# Interface edits in a nanobody designed against a bacterial acyltransferase

The target is a bacterial acyltransferase: MNPSKLLKIRARHIYLATGLAYQYLRIVFYRLVSNATVVSNGVKYIQPVLTTGQGEIILGKCNLGVWPSPYFFNGYTHIEARSTESKIIIGDGVYINNNAVIVADRTCISIGANTLIGTEFTVYDSDFHDLHPDRRNSGTYKCLPVTIGDNVFIGSRVTVLKGVTIGKNSVVAAGSVLGISVPENTIAGGVPAKIIGHV

The starting binder is a nanobody (VHH): QVQLVETGGGLVQPGGSLRLSCTASGFTSPFDTMHWVRQAPGKGLEWLSGIVIGNGLKFYADSVKGRFTISRDNAKNTLYLQMNSLQPDDTAVYFCAKAYEGINLENFDYWGQGTQVTVSS

The two are predicted to dock like this:
């Protein structure tokens, strides 16, 4: 290395390099403690990812995490196929930004090819608890599959609820809570989300 | 640091066409969106069109759908707006803008200086 280039290394660059090395160790640790059945072909773990549960997790050539991006250094992505019949499928060319939460309780959650998903994404196929107070812990709650199509763009801090289908080429605005399905080539947003435009 | 520079504005007759360019410098992410916005004299900002960098998804305001086409040259980091069938009410300053993960005007982080388009006989 050229000695003059060493003199240009600033304290901030040294701290960043240390942080990136620590992040690599966190990524390795999360792979070691992950206990789910994972079938993968070319997945890249850019941020720590926990894969857990008794179901099946299928990861194509996707990127889990982003650098630089918010929450990179202190967060992780949680992917849980909870029951034996549950399944999570992430297609090729998908980018999921930092700190996603994906939990399939009893059905399937699928994300189609080339879809981009912003930071702090949350998706569940489940209510987890019955809505009636007398049955809240009874295990009689609803689960419905979630399907996110190909070439979708999902902004940051979006929550997708059970039974939602997002058609291909659609856009979901940041901060939305989706309790309704979105047709293809459609823009949805809000809390609760509504159709607000078309592609 | 991100900088956006618009070019291609000018005077055009009604029914004419014009192509705007916006060259971006600095880092871009697949999660970036780029947009065209205009401001007519005495009016507020009007969003026209956007594109998602990472997957190429394009979207348009109803007022320009079918007449305007957004595109991007990834190698040149350049955004284009092809404007056809121009009318006098298309007269405005046209801005290029960029956002991270956003599609709403209030979330646009970077703006160009704007380029004037005048549609007049």
């Amino acid at each position: 290395m050229n000695p003059s280039k060493l003199l240009k290394i600033r304290a901030r660059h040294i701290y960043l390099a240390t942080g990136l090395a620590y992040q690599y160790l966190r990524i390795v640790f999360y792979r070691l403690v992950s206990n789910a059945t994972v079938v993968s072909n070319g997945v890249k773990y850019i941020q720590p990812v926990l894969t857990t549960g008794q179901g099946e997790i299928i990861l194509g050539k996707c990127n889990l995490g982003v650098w630089p991006s918010p929450y990179f250094f202190n967060g992780y992505t949680h992917i849980e196929a909870r029951s034996t019949e549950s399944k999570i499928i992430i297609g090729d060319g998908v980018y999921i930004n930092n700190n996603a939460v994906i939990v399939a309780d009893r059905t399937c959650i699928s994300i189609g090819a080339n879809t981009l998903i912003g930071t702090e994404f949350t998706v569940y196929d489940s209510d987890f608890h019955d809505l009636h107070p007398d049955r809240r812990n009874s295990g009689t709650y609803k689960c419905l599959p979630v399907t996110i199509g190909d070439n979708v763009f999902i902004g940051s801090r979006v929550t997708v609820l059970k039974g939602v289908t997002i058609g291909k080429n659609s856009v979901v605005a940041a901060g939305s809570v989706l309790g309704i399905s979105v047709p293809e080539n459609t823009i949805a947003g809000g809390v609760p989300a509504k159709i607000i435009g078309h592609v | 640091q991100v900088q956006l520079v618009e070019t291609g504005g000018g005077l055009v007759q009604p029914g004419g066409s014009l192509r705007l360019s916006c060259t971006a410098s600095g880092f871009t992410s697949p999660f970036d969106t780029m947009h065209w916005v205009r401001q007519a004299p005495g009016k507020g900002l009007e969003w026209l069109s956007g594109i998602v960098i990472g997957n190429g998804l394009k979207f348009y305001a109803d007022s320009v759908k079918g007449r305007f086409t957004i595109s991007r040259d990834n190698a040149k980091n350049t955004l284009y707006l092809q404007m056809n069938s121009l009318q006098p009410d298309d007269t405005a300053v046209y801005f290029c803008a960029k956002a991270y993960e956003g599609i709403n005007l209030e979330n646009f982080d970077y703006w160009g200086q704007g380029t004037q388009v005048t549609v007049s006989s």

Numbering runs sequentially along each chain, not by an antibody scheme. The site spans target loops and strands, mixing hydrophobic side chains such as Leu116, Phe153 and Val171 with polar ones such as Asn97, Thr119 and Asn151. All three of the binder's recognition loops (CDRs) touch it. Structures and binding effects alike are computed, not measured. Each round edits the working design, the best binder so far.

Round 1. V52Y/Y100L changes binder Val52, which rests on target Phe153, and binder Tyr100, which hydrogen-bonds to target Ser69 and Asn97. The pair makes predicted binding much weaker and is discarded. No reliable complex emerges; crowding at 52 or lost bonds at 100 could be responsible.

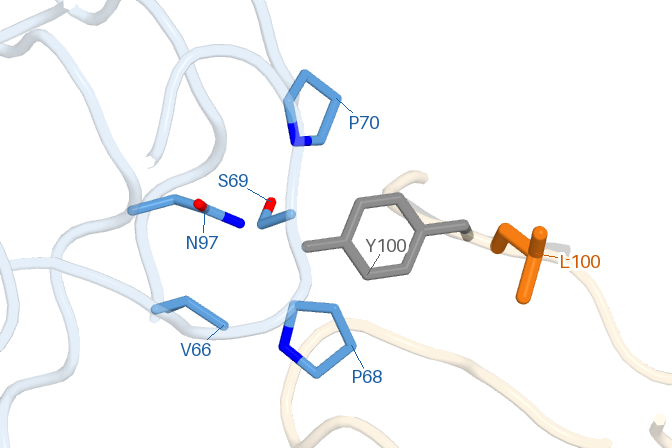
Y100L near target Ser69 and Asn97, with the old side chain gray, the new one orange and target residues blue. Here and below, any dashes link polar atoms that lie close in one sampled model; a bond that most other predictions lack is treated as absent in the text.

Round 2. M34L/Y100F/N107D removes that tyrosine's hydroxyl and changes two binder residues without steady target contacts. Predicted binding is greatly improved, and this becomes the working design. Binder Phe100 lies against target Pro70 and Thr119, Asp107 grazes target Ala174, and Leu34 makes no steady contact. Binder Glu101 gains packing with target Gly155 and hydrogen bonds to target Ser156, while binder Phe31 and Leu57 shed some contacts. Losing the hydroxyl may let CDR3 settle more favorably, but no edit is tested alone.

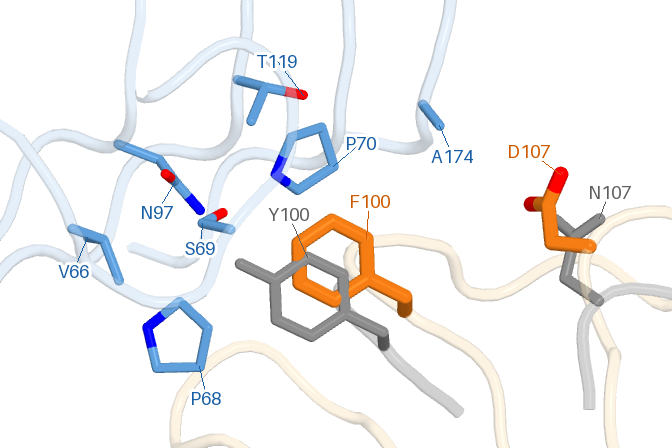
Y100F/N107D with target Pro70, Thr119 and Ala174.

Round 3. V52L/L57Y enlarges two CDR2 side chains that touch target Phe153 and Asn169, respectively. The nanobody is now expected to bind far less readily, so the working design stands. Its placement is uncertain; CDR2 may lack room for the added bulk.

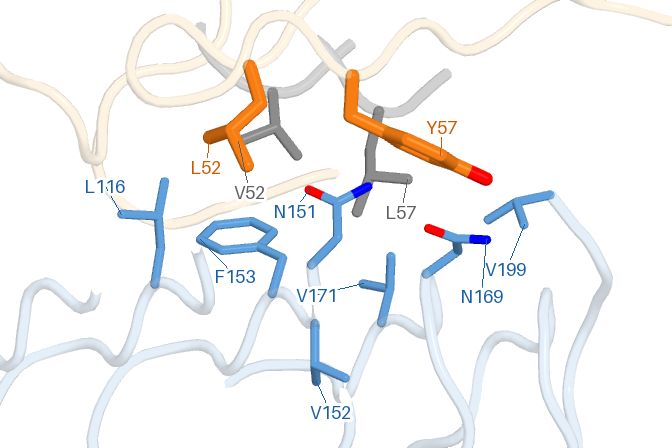
V52L/L57Y with target Phe153, Asn169 and Val171.

Round 4. L57Q/E101H replaces the leucine on target Asn169 and the glutamate bonded to target Asn97, Thr119 and Ser156. The model suggests that this leaves affinity far lower, and neither edit is kept. There is no dependable structure, but a histidine ring probably cannot reproduce the bonds of a carboxylate.

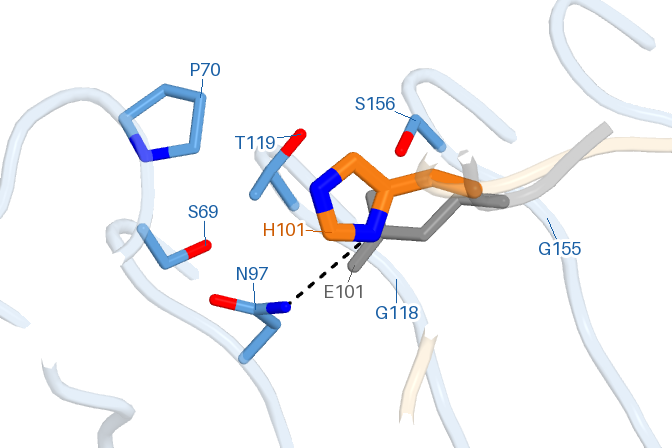
E101H with target Asn97, Thr119 and Ser156.

Round 5. T33Y/I103W puts aromatics in place of binder Thr33, on target Phe153, and binder Ile103, on target Val171 and Ala173. Against the working design, the variant is predicted to be far worse and is dropped. No clear binding mode results, perhaps because the rings overfill spaces suited to compact, branched side chains.

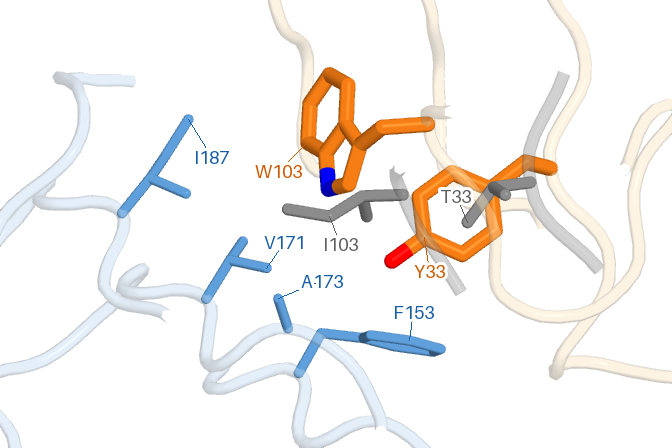
T33Y/I103W with target Phe153, Val171 and Ala173.

Round 6. F100Y/E101G restores the hydroxyl on the ring beside target Pro70 and Thr119 and removes the hydrogen-bonding glutamate side chain. This makes modelled binding much weaker, and the working design stays. Binder Tyr100 again bonds to target Ser69 and Asn97, while binder Gly101 retains only a backbone bond to target Ser156. The tyrosine's bonds apparently cannot replace the glutamate's network, although either edit may carry a cost.

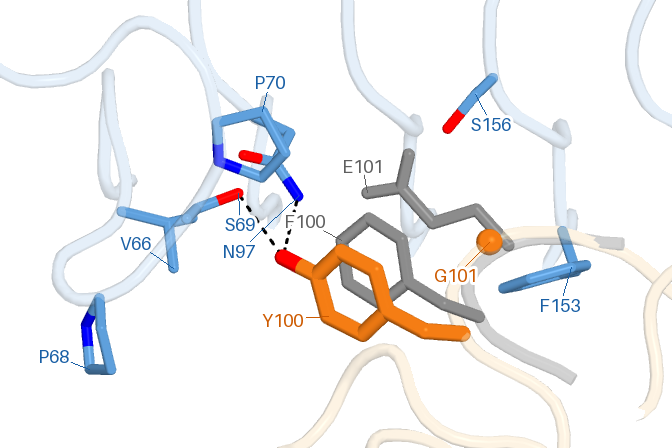
F100Y/E101G with target Ser69, Asn97 and Ser156.

Round 7. F31Y/N55H alters binder Phe31, nestled among target Val66, Tyr95, Asn97 and Ile117, and binder Asn55, which touches target Leu116 and bonds to target Asn151. Predicted binding is severely impaired, and both edits are set aside. The complex is poorly defined; a hydroxyl buried at 31 without a partner is one possible cause.

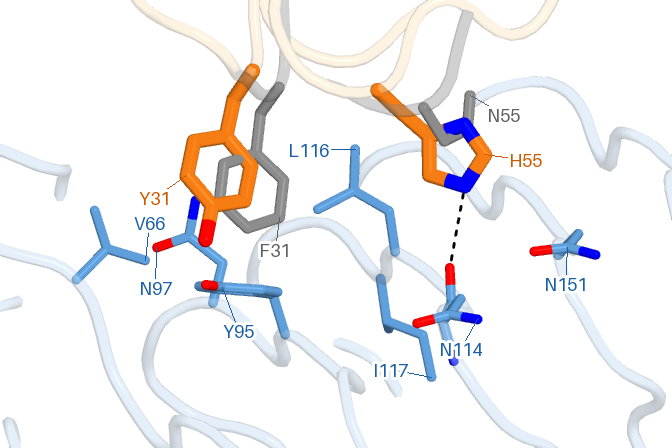
F31Y/N55H with target Tyr95, Leu116 and Asn151.

Round 8. S29Y/N55K/E101G changes a serine with no steady contact, the asparagine bonded to target Asn151, and the glutamate. The nanobody is now predicted to bind much less readily, so nothing carries forward. New contacts cannot be assigned, but losing both hydrogen-bonding side chains is a plausible reason.

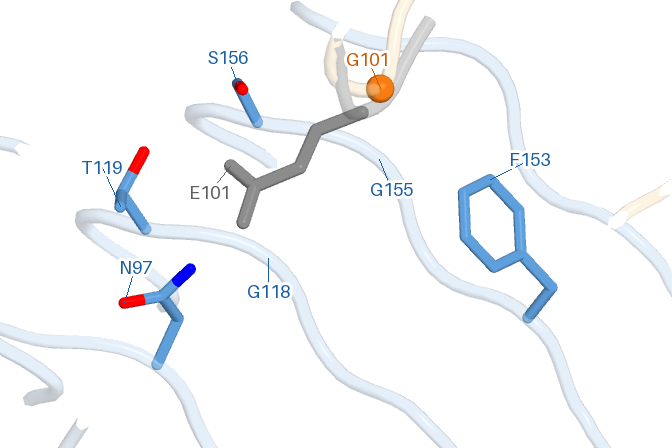
E101G laid onto the earlier design's pose, with target Asn97, Thr119 and Ser156.

Round 9. F31Y/L57I/E101G modifies the ring beside target Val66 and the leucine on target Asn169, and again removes the carboxylate. The model puts affinity far below that of the working design, which is retained. No trustworthy arrangement appears. The missing glutamate may well matter, but the subtler edits cannot be cleared.

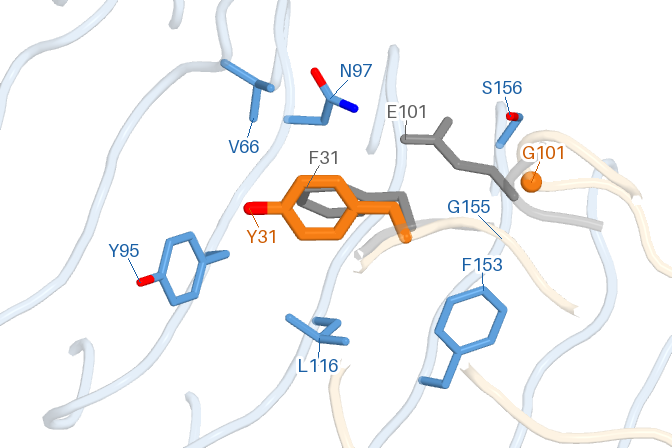
F31Y/E101G laid onto the earlier design's pose, with target Val66, Asn97 and Ser156.

Round 10. G54R/F59L/D107Y replaces a glycine grazing target Leu116, a phenylalanine on target Ile187 and an aspartate grazing target Ala174. Compared with the working design, computed binding is far worse, and the variant is rejected. Binder Arg54 bonds to target Tyr95, binder Leu59 meets target Val171 and Ile187, and binder Tyr107 bonds to target Arg157. However, binder Glu101 loses its contact with target Gly155 and one bond to target Ser156, and binder Asn55 leaves target Leu116. The new contacts may come at the expense of more valuable ones.

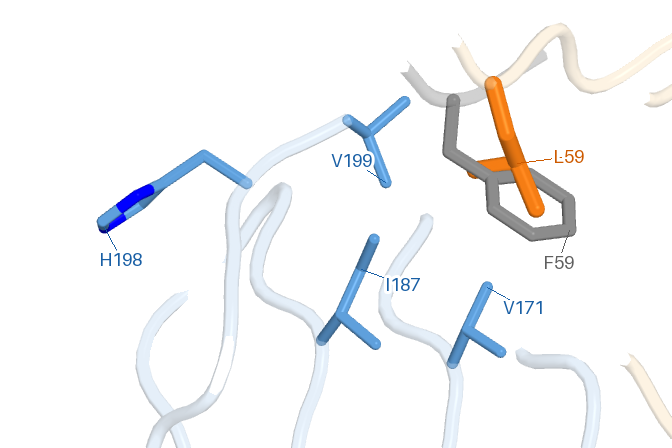
F59L with target Val171 and Ile187.

Round 11. V52I/E101G adds one carbon against target Phe153 and removes the side chain bonded to target Asn97, Thr119 and Ser156. The edits make predicted binding much weaker and are not kept. The geometry is unresolved, so the lost bonds are a likely but unconfirmed cause.

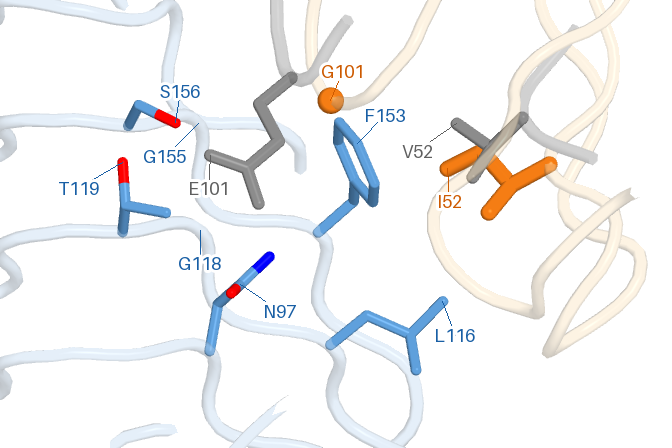
V52I/E101G with target Thr119, Phe153 and Ser156.

Round 12. E101L/I103L substitutes leucine for that glutamate and for the isoleucine on target Val171 and Ala173. Modelled binding is greatly impaired, leaving the working design unchanged. No convincing complex forms. Leucine approaches glutamate in size but its side chain cannot hydrogen-bond, hinting that filling space at 101 is insufficient.

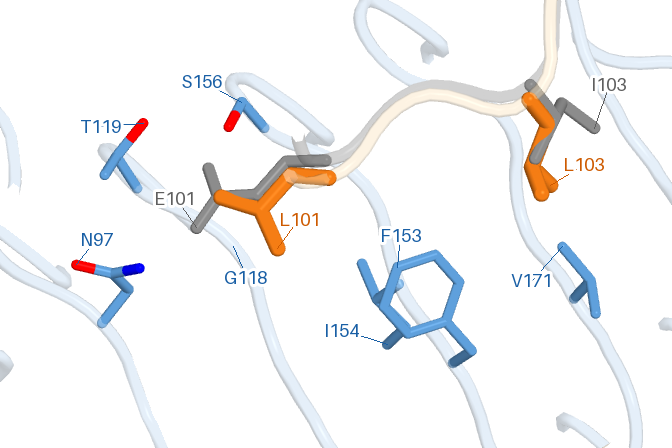
E101L/I103L with target Asn97, Thr119 and Val171.

Round 13. F31I/K58V replaces the ring among target Val66, Tyr95, Asn97 and Ile117, and a lysine brushing target Val199. The nanobody is now expected to bind less readily, and the edits are dropped. Binder Val58 still brushes the same residue, while binder Ile31 keeps three partners but misses target Val66. Binder Glu101 also loosens its hold on target Gly155 and Ser156. The ring's longer reach may help seat the binder.

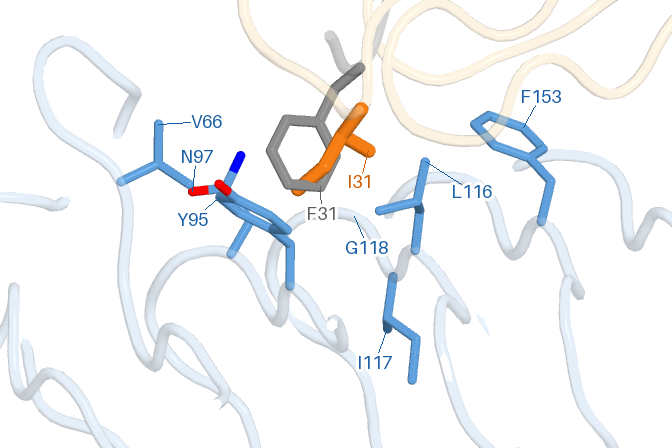
F31I with target Val66, Tyr95, Asn97 and Ile117.

Round 14. F31Y/L57Q/E101N adds polarity to that ring and to the contact with target Asn169, and swaps the bonded glutamate for a shorter amide. The model suggests much lower affinity, so the working design remains. No firm contacts can be read, but asparagine may fall short of the glutamate's partners.

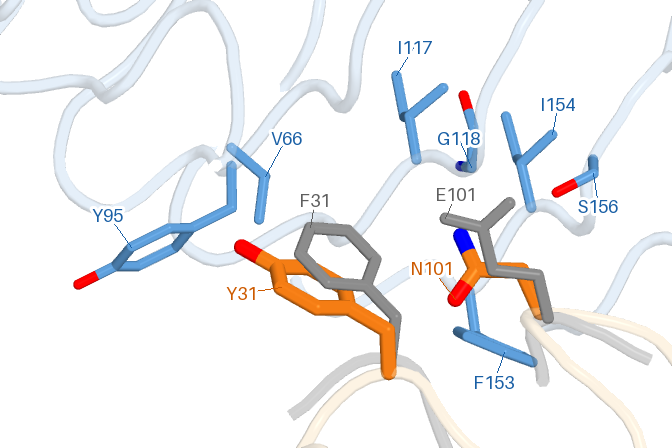
F31Y/E101N with target Val66, Tyr95 and Ser156.

Round 15. P30K/N55M changes a proline skimming target Leu116 and the asparagine that touches target Leu116 and bonds to target Asn151. Relative to the working design, predicted binding is far better, and both edits are adopted. Binder Lys30 lies against target Tyr95 and Leu116. Binder Met55 trades the hydrogen bond for packing across target Leu116, Asn151, Val152 and Phe153, and binder Leu57 regains target Val171. The two flexible chains probably cover this largely hydrophobic patch more fully, though their separate contributions are unknown.

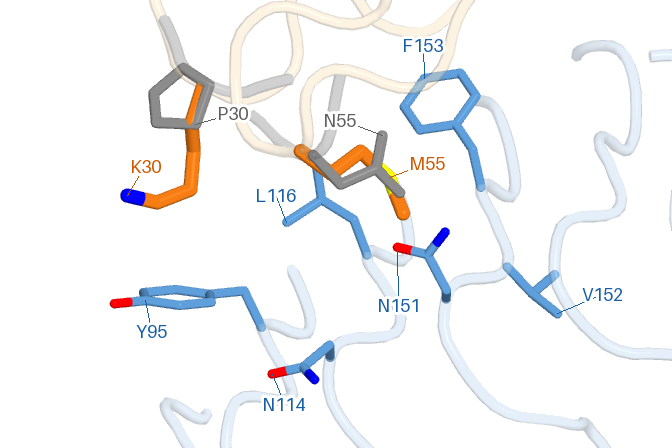
P30K/N55M with target Tyr95, Leu116, Asn151 and Phe153.

Round 16. K30W/G54Y replaces the lysine on target Tyr95 and Leu116 and the glycine near target Leu116. This makes predicted binding far weaker, and neither edit is retained. The binder cannot be placed reliably; two rigid rings may crowd the same patch.

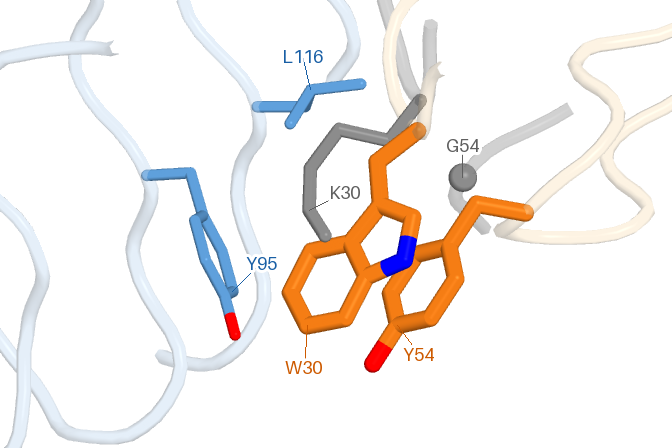
K30W/G54Y with target Tyr95 and Leu116.

The best design comes from round 15, carries P30K/M34L/N55M/Y100F/N107D, and is predicted to bind far better than the start, with a confidently modelled interface: QVQLVETGGGLVQPGGSLRLSCTASGFTSKFDTLHWVRQAPGKGLEWLSGIVIGMGLKFYADSVKGRFTISRDNAKNTLYLQMNSLQPDDTAVYFCAKAFEGINLEDFDYWGQGTQVTVSS

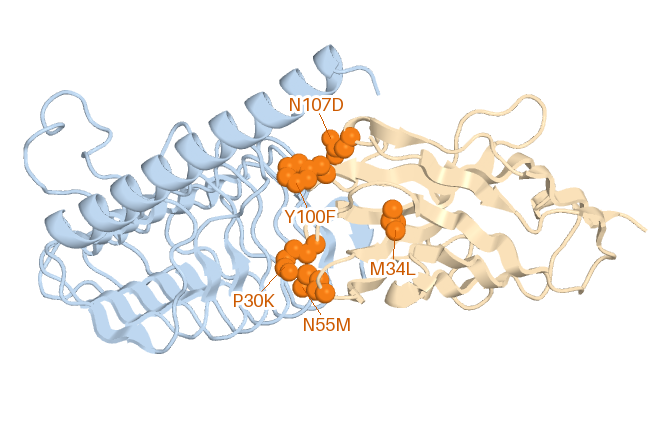
The final complex, with the target pale blue, the binder pale orange and side chains that differ from the start as orange spheres.

Against this target, the predictions favor a polar anchor surrounded by fitted nonpolar contacts. Binder Glu101 appears to be that anchor, bonding to target Asn97, Thr119 and Ser156; every variant lacking it fares much worse, though each also carries other edits. Around it, the favored binder has phenylalanines at 31 and 100, and flexible Lys30 and Met55 over target Leu116. Compact side chains at binder positions 33 and 52 meet target Phe153, while binder Leu57, Phe59 and Ile103 cover the region around target Val171 and Ile187. The predictions disfavor combinations that remove the carboxylate, alter the ring at 31, or put large aromatics at binder positions 30, 33, 52, 54, 57 or 103.